Target, the hydrogenase maturation factor HypA from Sporomusaceae: MHEMAIAQSILDIVLQTAADHGATRVNTIKLLIGEMTQIVPQSLEFGFTTLAAGTIAQHASLQIKIVPAQGKCNQCGYQFHIQCFMFSCPDCHSISIEILSGRELLVDALEVE

Starting minibinder, 79 residues: RVYESEWRDENGEVRPRARILELPGGRRYIHLPLSLSQHRGKNGRWVPRELSEEEEEEIEEELEEEVEEFEEEEEEEEQ

Folding the sequences together gives this model.
Amino acid sequence: MHEMAIAQSILDIVLQTAADHGATRVNTIKLLIGEMTQIVPQSLEFGFTTLAAGTIAQHASLQIKIVPAQGKCNQCGYQFHIQCFMFSCPDCHSISIEILSGRELLVDALEVE
Amino acid sequence: RVYESEWRDENGEVRPRARILELPGGRRYIHLPLSLSQHRGKNGRWVPRELSEEEEEEIEEELEEEVEEFEEEEEEEEQ
Repeated sequence: MHEMAIAQSILDIVLQTAADHGATRVNTIKLLIGEMTQIVPQSLEFGFTTLAAGTIAQHASLQIKIVPAQGKCNQCGYQFHIQCFMFSCPDCHSISIEILSGRELLVDALEVE
Repeated sequence: RVYESEWRDENGEVRPRARILELPGGRRYIHLPLSLSQHRGKNGRWVPRELSEEEEEEIEEELEEEVEEFEEEEEEEEQ
């Protein structure tokens, strides 16, 4: 299951980070998730809660921020929101597009005690 | 106060840094950020890094602003 594997990876990072910094409880986890990942926040939260049971992250609040998908045309420099099935720059029709954001999958910050 | 740590593993390729601001009540704010692909989860640890006085002041100022924003987001979720 895609979201369950991601939740496990997040938990591994969280627990390692908290332990290495001498924490006894994780209060909050901030996640940045790009919209191109197509991860459903509610499914991720459910998976994380299931996996975190019995750990110092058991009661942690997940703060999920969805990062918009943005691209830049390498030919003309036009920046735009990337929509489903977009293959070219909407302004100059070049297929040379740089993805500026929207593929993020990262643990941004923790609050611990 | 503020601390910085860096990720070290036996393979040694990626060395992301975490910045820690101590908060009232024994809490700590840890700013990573760390992508899931970079970490791979299991073969390293966070190790303290020395900071100059200039680095401490700069990082503290940045983190205090981030913590203020972070705490505002928590309050909104609770309401």

The site on HypA combines a helix face, from I6 to H21, with a strand running from L105 to E113. Neighboring target strands contribute T28, K30, Q63 and K65. The binder lays its third strand and the following loop along the L105–E113 strand, pairing backbone to backbone, while its helix reaches toward target K30 and E111.

All structures and binding outcomes here come from computation, not measurement. Each step edits the incumbent, the best binder so far, and is compared with it.

## Step 1: I30W/L36W

Binder strand residue I30 packs against target T17, H21 and V112, and loop residue L36 against target I6, S9, I10, I13 and L105. Predicted affinity falls sharply. No reliable pose emerges, so new contacts cannot be read. Tryptophan is probably too bulky for at least one of these enclosed positions.

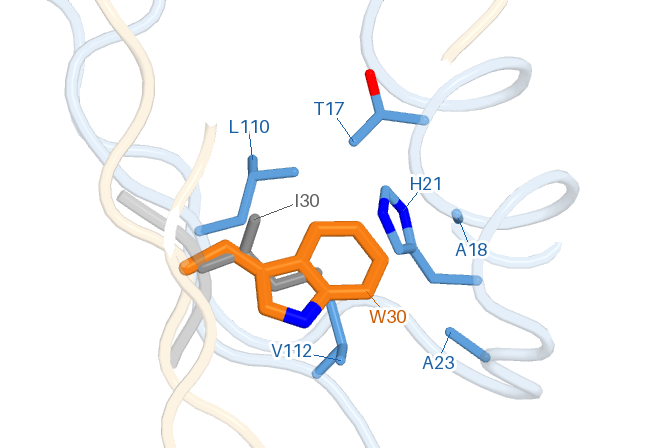
I30W near target T17, H21, L110 and V112, with the old side chain gray, the new one orange and target residues blue. Here and below, any dashes link polar atoms that lie close in one sampled model; the description keeps to bonds found in a majority of the models.

## Step 2: I20S/L23H

In the binder's second strand, I20 rests on target H21 and L23 grazes target E111. The calculation disfavors the pair. Serine hardly reaches H21, histidine finds no lasting partner, and binder W46 loses contacts with target T17 and D20. Reduced nonpolar cover around H21 may contribute.

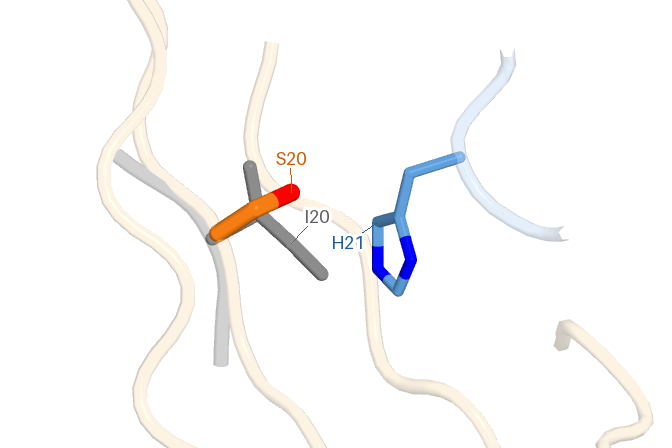
I20S beside target H21.

## Step 3: L34M/E77Q

Binder loop residue L34 packs on target I13 and pairs with the backbone of target V107, while helix residue E77 brushes target Q63. The modelled interface improves, and this design becomes the incumbent. M34 keeps leucine's contacts. Q77 lies against Q63 and hydrogen-bonds to the target's I64 backbone, plausibly because an amide can donate where a carboxylate cannot. Either edit could supply the gain.

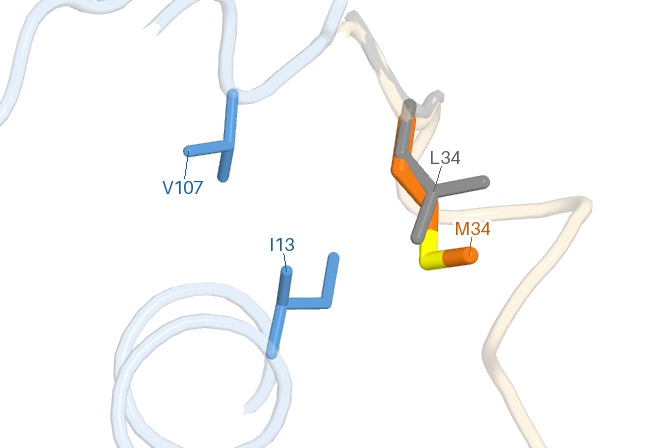
L34M beside target I13 and V107.

## Step 4: S5A/L23F/R28K

Binder S5 hydrogen-bonds to target H21, and L23 skims target E111. Strand residue R28 bonds to the target backbone at H21 and G22, and both pairs with and packs on V112. Predicted affinity falls. Alanine loses the H21 bond, lysine loses the G22 bond, and phenylalanine makes no steady contact. Although binder Y3 picks up a bond to H21, the combined losses may outweigh it.

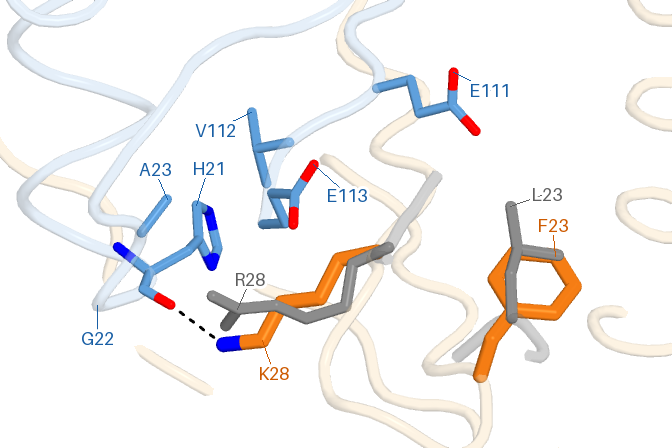
R28K and L23F near target H21, G22, E111 and V112.

## Step 5: A18N/E78Q

Neither A18, in the binder's second strand, nor E78, at its helix end, holds a steady target contact. The edits are disfavored by the calculation. N18 gains a hydrogen bond to target H21 and Q78 stays free, so the contacts do not explain the decline.

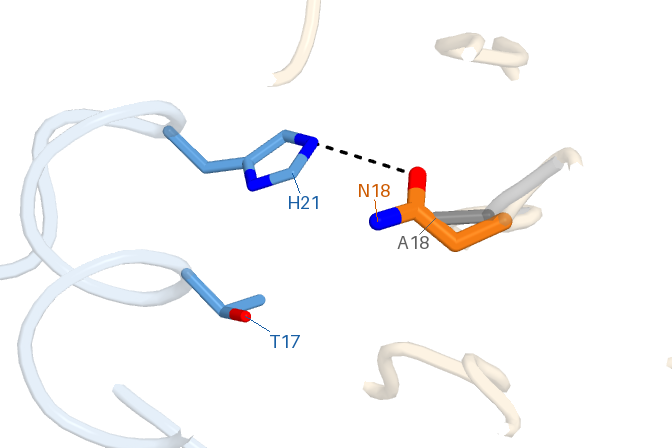
A18N near target T17 and H21.

## Step 6: L23V/E73R/E74P

Binder L23 lightly touches target E111. On the binder helix, E73 forms salt bridges with target K30 and K65, and E74 sits near the like-charged E111. The modelled interface deteriorates. None of the new residues keeps a steady contact, and binder F70 leaves target Q63. Arginine is a poor match for two lysines, and proline may distort the helix.

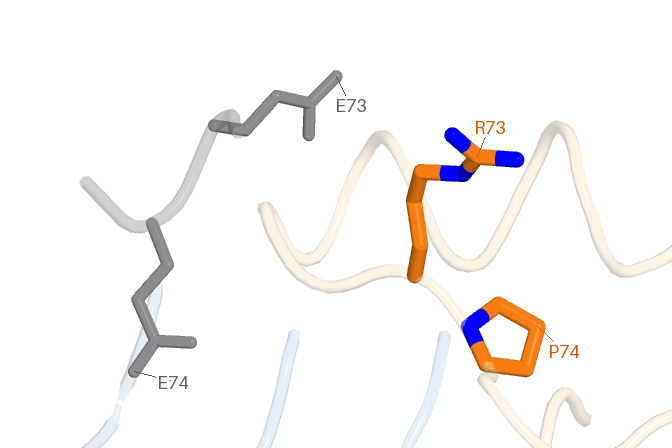
E73R and E74P, with the old binder laid onto the new pose and no target residue close enough to draw.

## Step 7: R40K/E74N

Binder loop residue R40 has no steady partner, and E74 lies near target E111. Predicted affinity is essentially unchanged, so the incumbent stays. K40 remains free. N74 removes the like-charge pairing and bonds to target Q63, but binder Q77 loses its bond to target I64, perhaps an even trade.

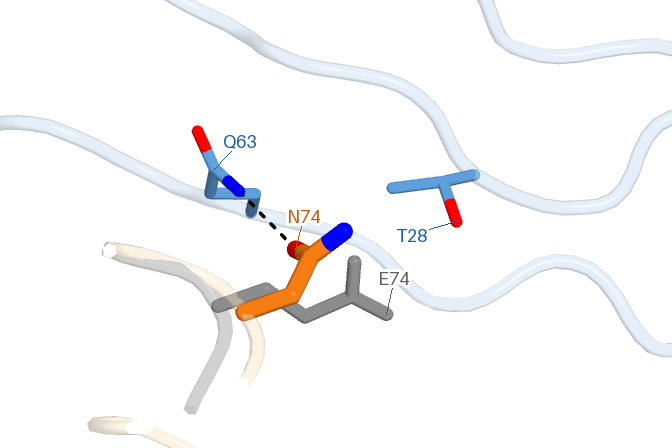
E74N near target T28 and Q63.

## Step 8: R28M/H31V/E73P

Binder R28 bonds to the target backbone at H21 and G22, H31 grazes target D108 and A109, and E73 bridges target K30 and K65. The calculation disfavors this combination. M28 exchanges those side-chain bonds for packing on target A23 while keeping V112, and V31 changes little. P73 loses both salt bridges and may bend the helix, a plausible cause that echoes step 6.

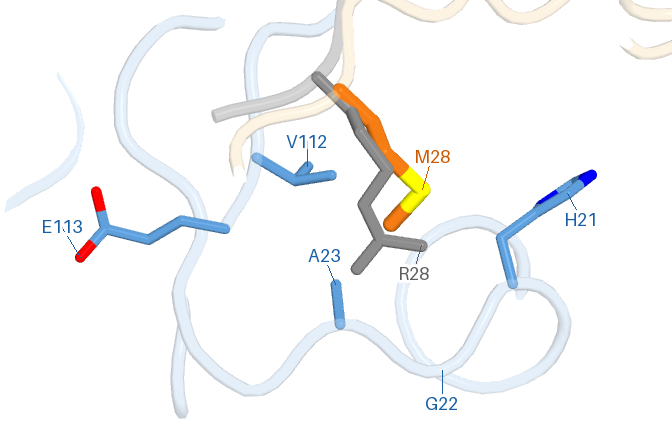
R28M among target H21, G22, A23, V112 and E113.

## Step 9: R27G/I30T

In the binder's third strand, R27 forms a salt bridge with target E111, and I30 packs on target T17, H21 and V112. Predicted affinity falls. Glycine gives up the bridge, and threonine keeps its backbone pairing with target L110 but loses the packing. Backbone pairing alone seems insufficient here, though the two losses cannot be separated.

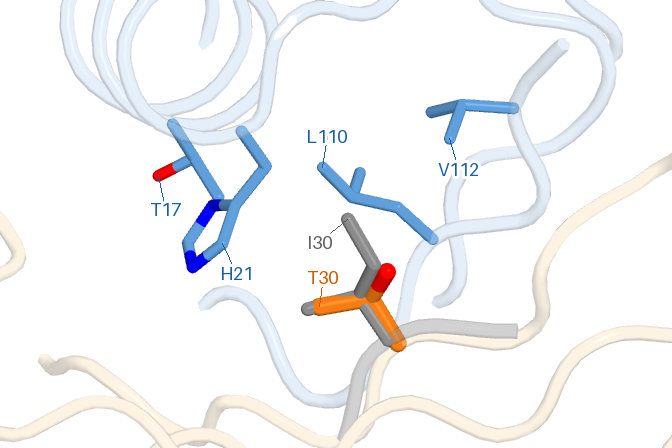
I30T near target T17, H21, L110 and V112.

## Step 10: Y29F/H39F

Binder strand residue Y29 lies on target A109, and loop residue H39 on target D12 and I13. Predicted affinity rises, and both edits are carried forward. F29 keeps its contact, while F39 extends to target Q16. Less polar rings may bury more easily, evidently offsetting lost hydrogen bonds to target Q16 and I64 and lost packing on I10.

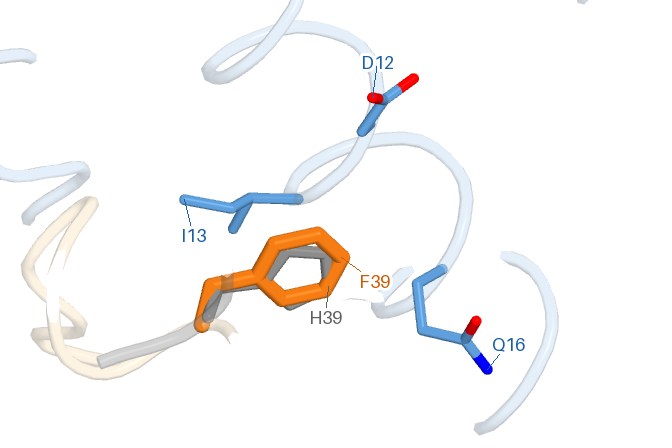
H39F against target D12, I13 and Q16.

## Step 11: R28T/L32P/P33R

Binder R28 holds target H21, G22 and V112. In the loop, L32 packs on target T17 and V107 and pairs with the D108 backbone, while P33 rests on D108. The modelled interface deteriorates severely. T28 keeps only V112. R33 gains a salt bridge to D108 and a backbone bond to V107, but P32 retains only T17. Proline has no backbone NH to donate, so it may break the pairing.

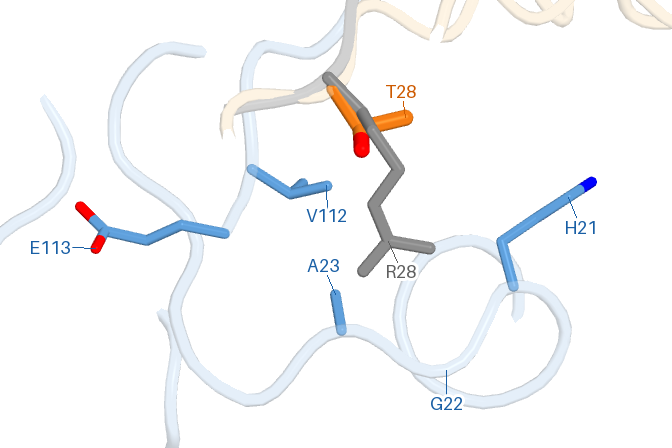
R28T near target H21, G22, A23, V112 and E113.

## Step 12: H31R/L32P

Binder H31 now packs on target D108, and L32 touches target T17 and V107 and pairs with D108. This variant is disfavored by the calculation. R31 gains a salt bridge and a hydrogen bond to D108, and P32 packs on T17 and A109. Proline again forfeits the backbone pairing and the V107 contact, which the new bridge apparently cannot repay.

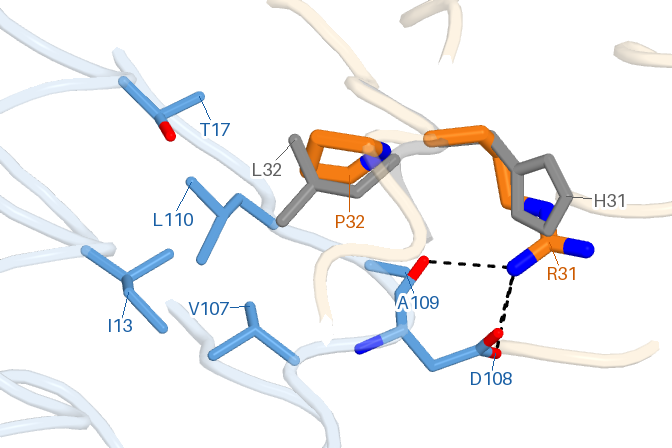
L32P and H31R near target T17, V107, D108 and A109.

## Step 13: R28T/E74Q

Binder R28 bonds to the target backbone at H21 and G22, while E74 bonds to target T28 and sits near E111. Predicted affinity holds about level, and neither edit is kept. Threonine loses both side-chain bonds but preserves the V112 contacts. Q74 sheds the charge, keeps its bond and adds packing on target T28. Either the effects cancel or both are small, suggesting that R28T was not the main problem in step 11.

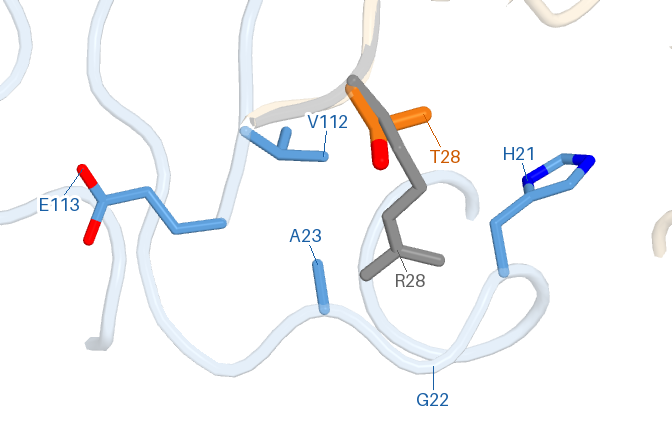
R28T beside target H21, G22 and V112.

## Step 14: H31R/P33R/E74Q

Binder H31 and P33 both rest on target D108, and E74 bonds to target T28 near E111. The calculation favors the trio, making it the new incumbent. R31 only grazes D108 and A109. R33 forms a salt bridge with D108 and backbone bonds with V107 and D108, while Q74 bonds to and packs on target T28. With L32 intact, the NH freed at position 33 probably extends the pairing, although no edit is tested alone.

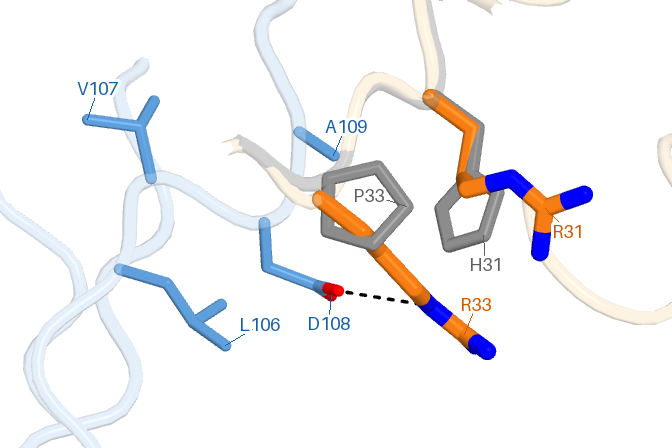
P33R and H31R along target L106, V107, D108 and A109.

## Step 15: L32P/P48R

Binder L32 packs on target T17, V107 and A109 and pairs with D108, whereas P48, in the fourth strand, has no steady contact. Predicted affinity falls. R48 finds no partner, and P32 keeps only T17, though binder R31 gains a salt bridge to D108. Every L32P variant loses the same backbone bond, making proline the likely cause.

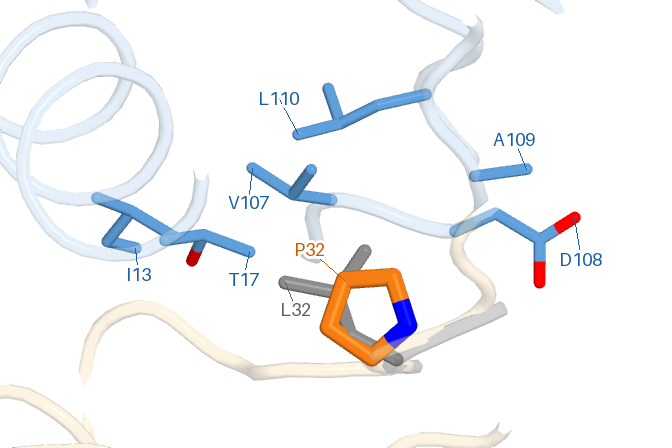
L32P near target T17, V107, D108 and A109.

## Step 16: E55Q/E72A

Binder helix residues E55 and E72 make no lasting target contact. The modelled interface is about as good as before, and the incumbent stands. Neither replacement engages the target, consistent with positions outside the interface.

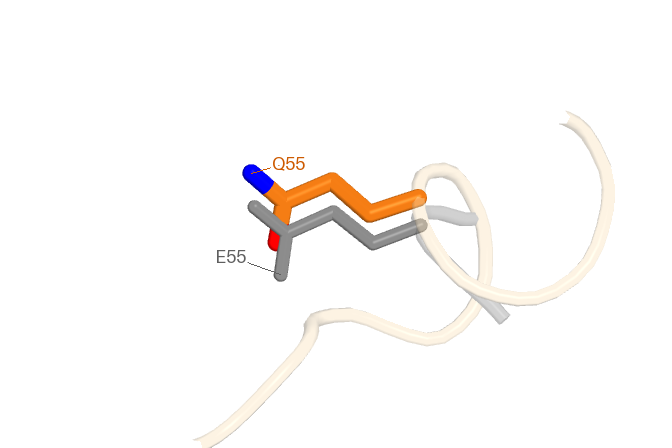
E55Q, with no target residue close enough to draw.

## The final design

The best design is that of step 14: RVYESEWRDENGEVRPRARILELPGGRRFIRLRMSLSQFRGKNGRWVPRELSEEEEEEIEEELEEEVEEFEEEQEEQEQ

It carries Y29F/H31R/P33R/L34M/H39F/E74Q/E77Q. Its modelled interface is confident, and its predicted affinity is far above the starting binder's.

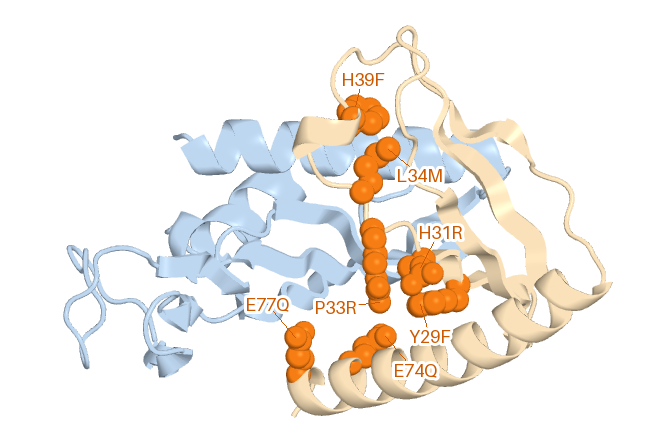
The final complex, with the target pale blue, the binder pale orange and side chains that differ from the start as orange spheres.

## What HypA wants from a binder

The predictions favor unbroken backbone pairing from binder positions 28, 30, 32, 33, 34 and 36 to the target's L105–V112 strand. Alongside it, they favor medium-sized nonpolar side chains at binder I20, I30, L32, M34 and L36, with aromatic F39 and W46 covering the target helix and F29 on target A109.

At the margins, the favored designs match charges: binder R27 with target E111, R33 with D108, and E73 with K30. Binder F70 and neutral glutamines at 74 and 77 lie against target T28 and Q63.

The calculation disfavors designs with proline at 32 or in the contacting helix, tryptophan at both 30 and 36, or small polar residues at 20 or 30. Since these edits come in groups, their individual effects remain inferences, but an added hydrogen bond or salt bridge does not by itself ensure better predicted binding.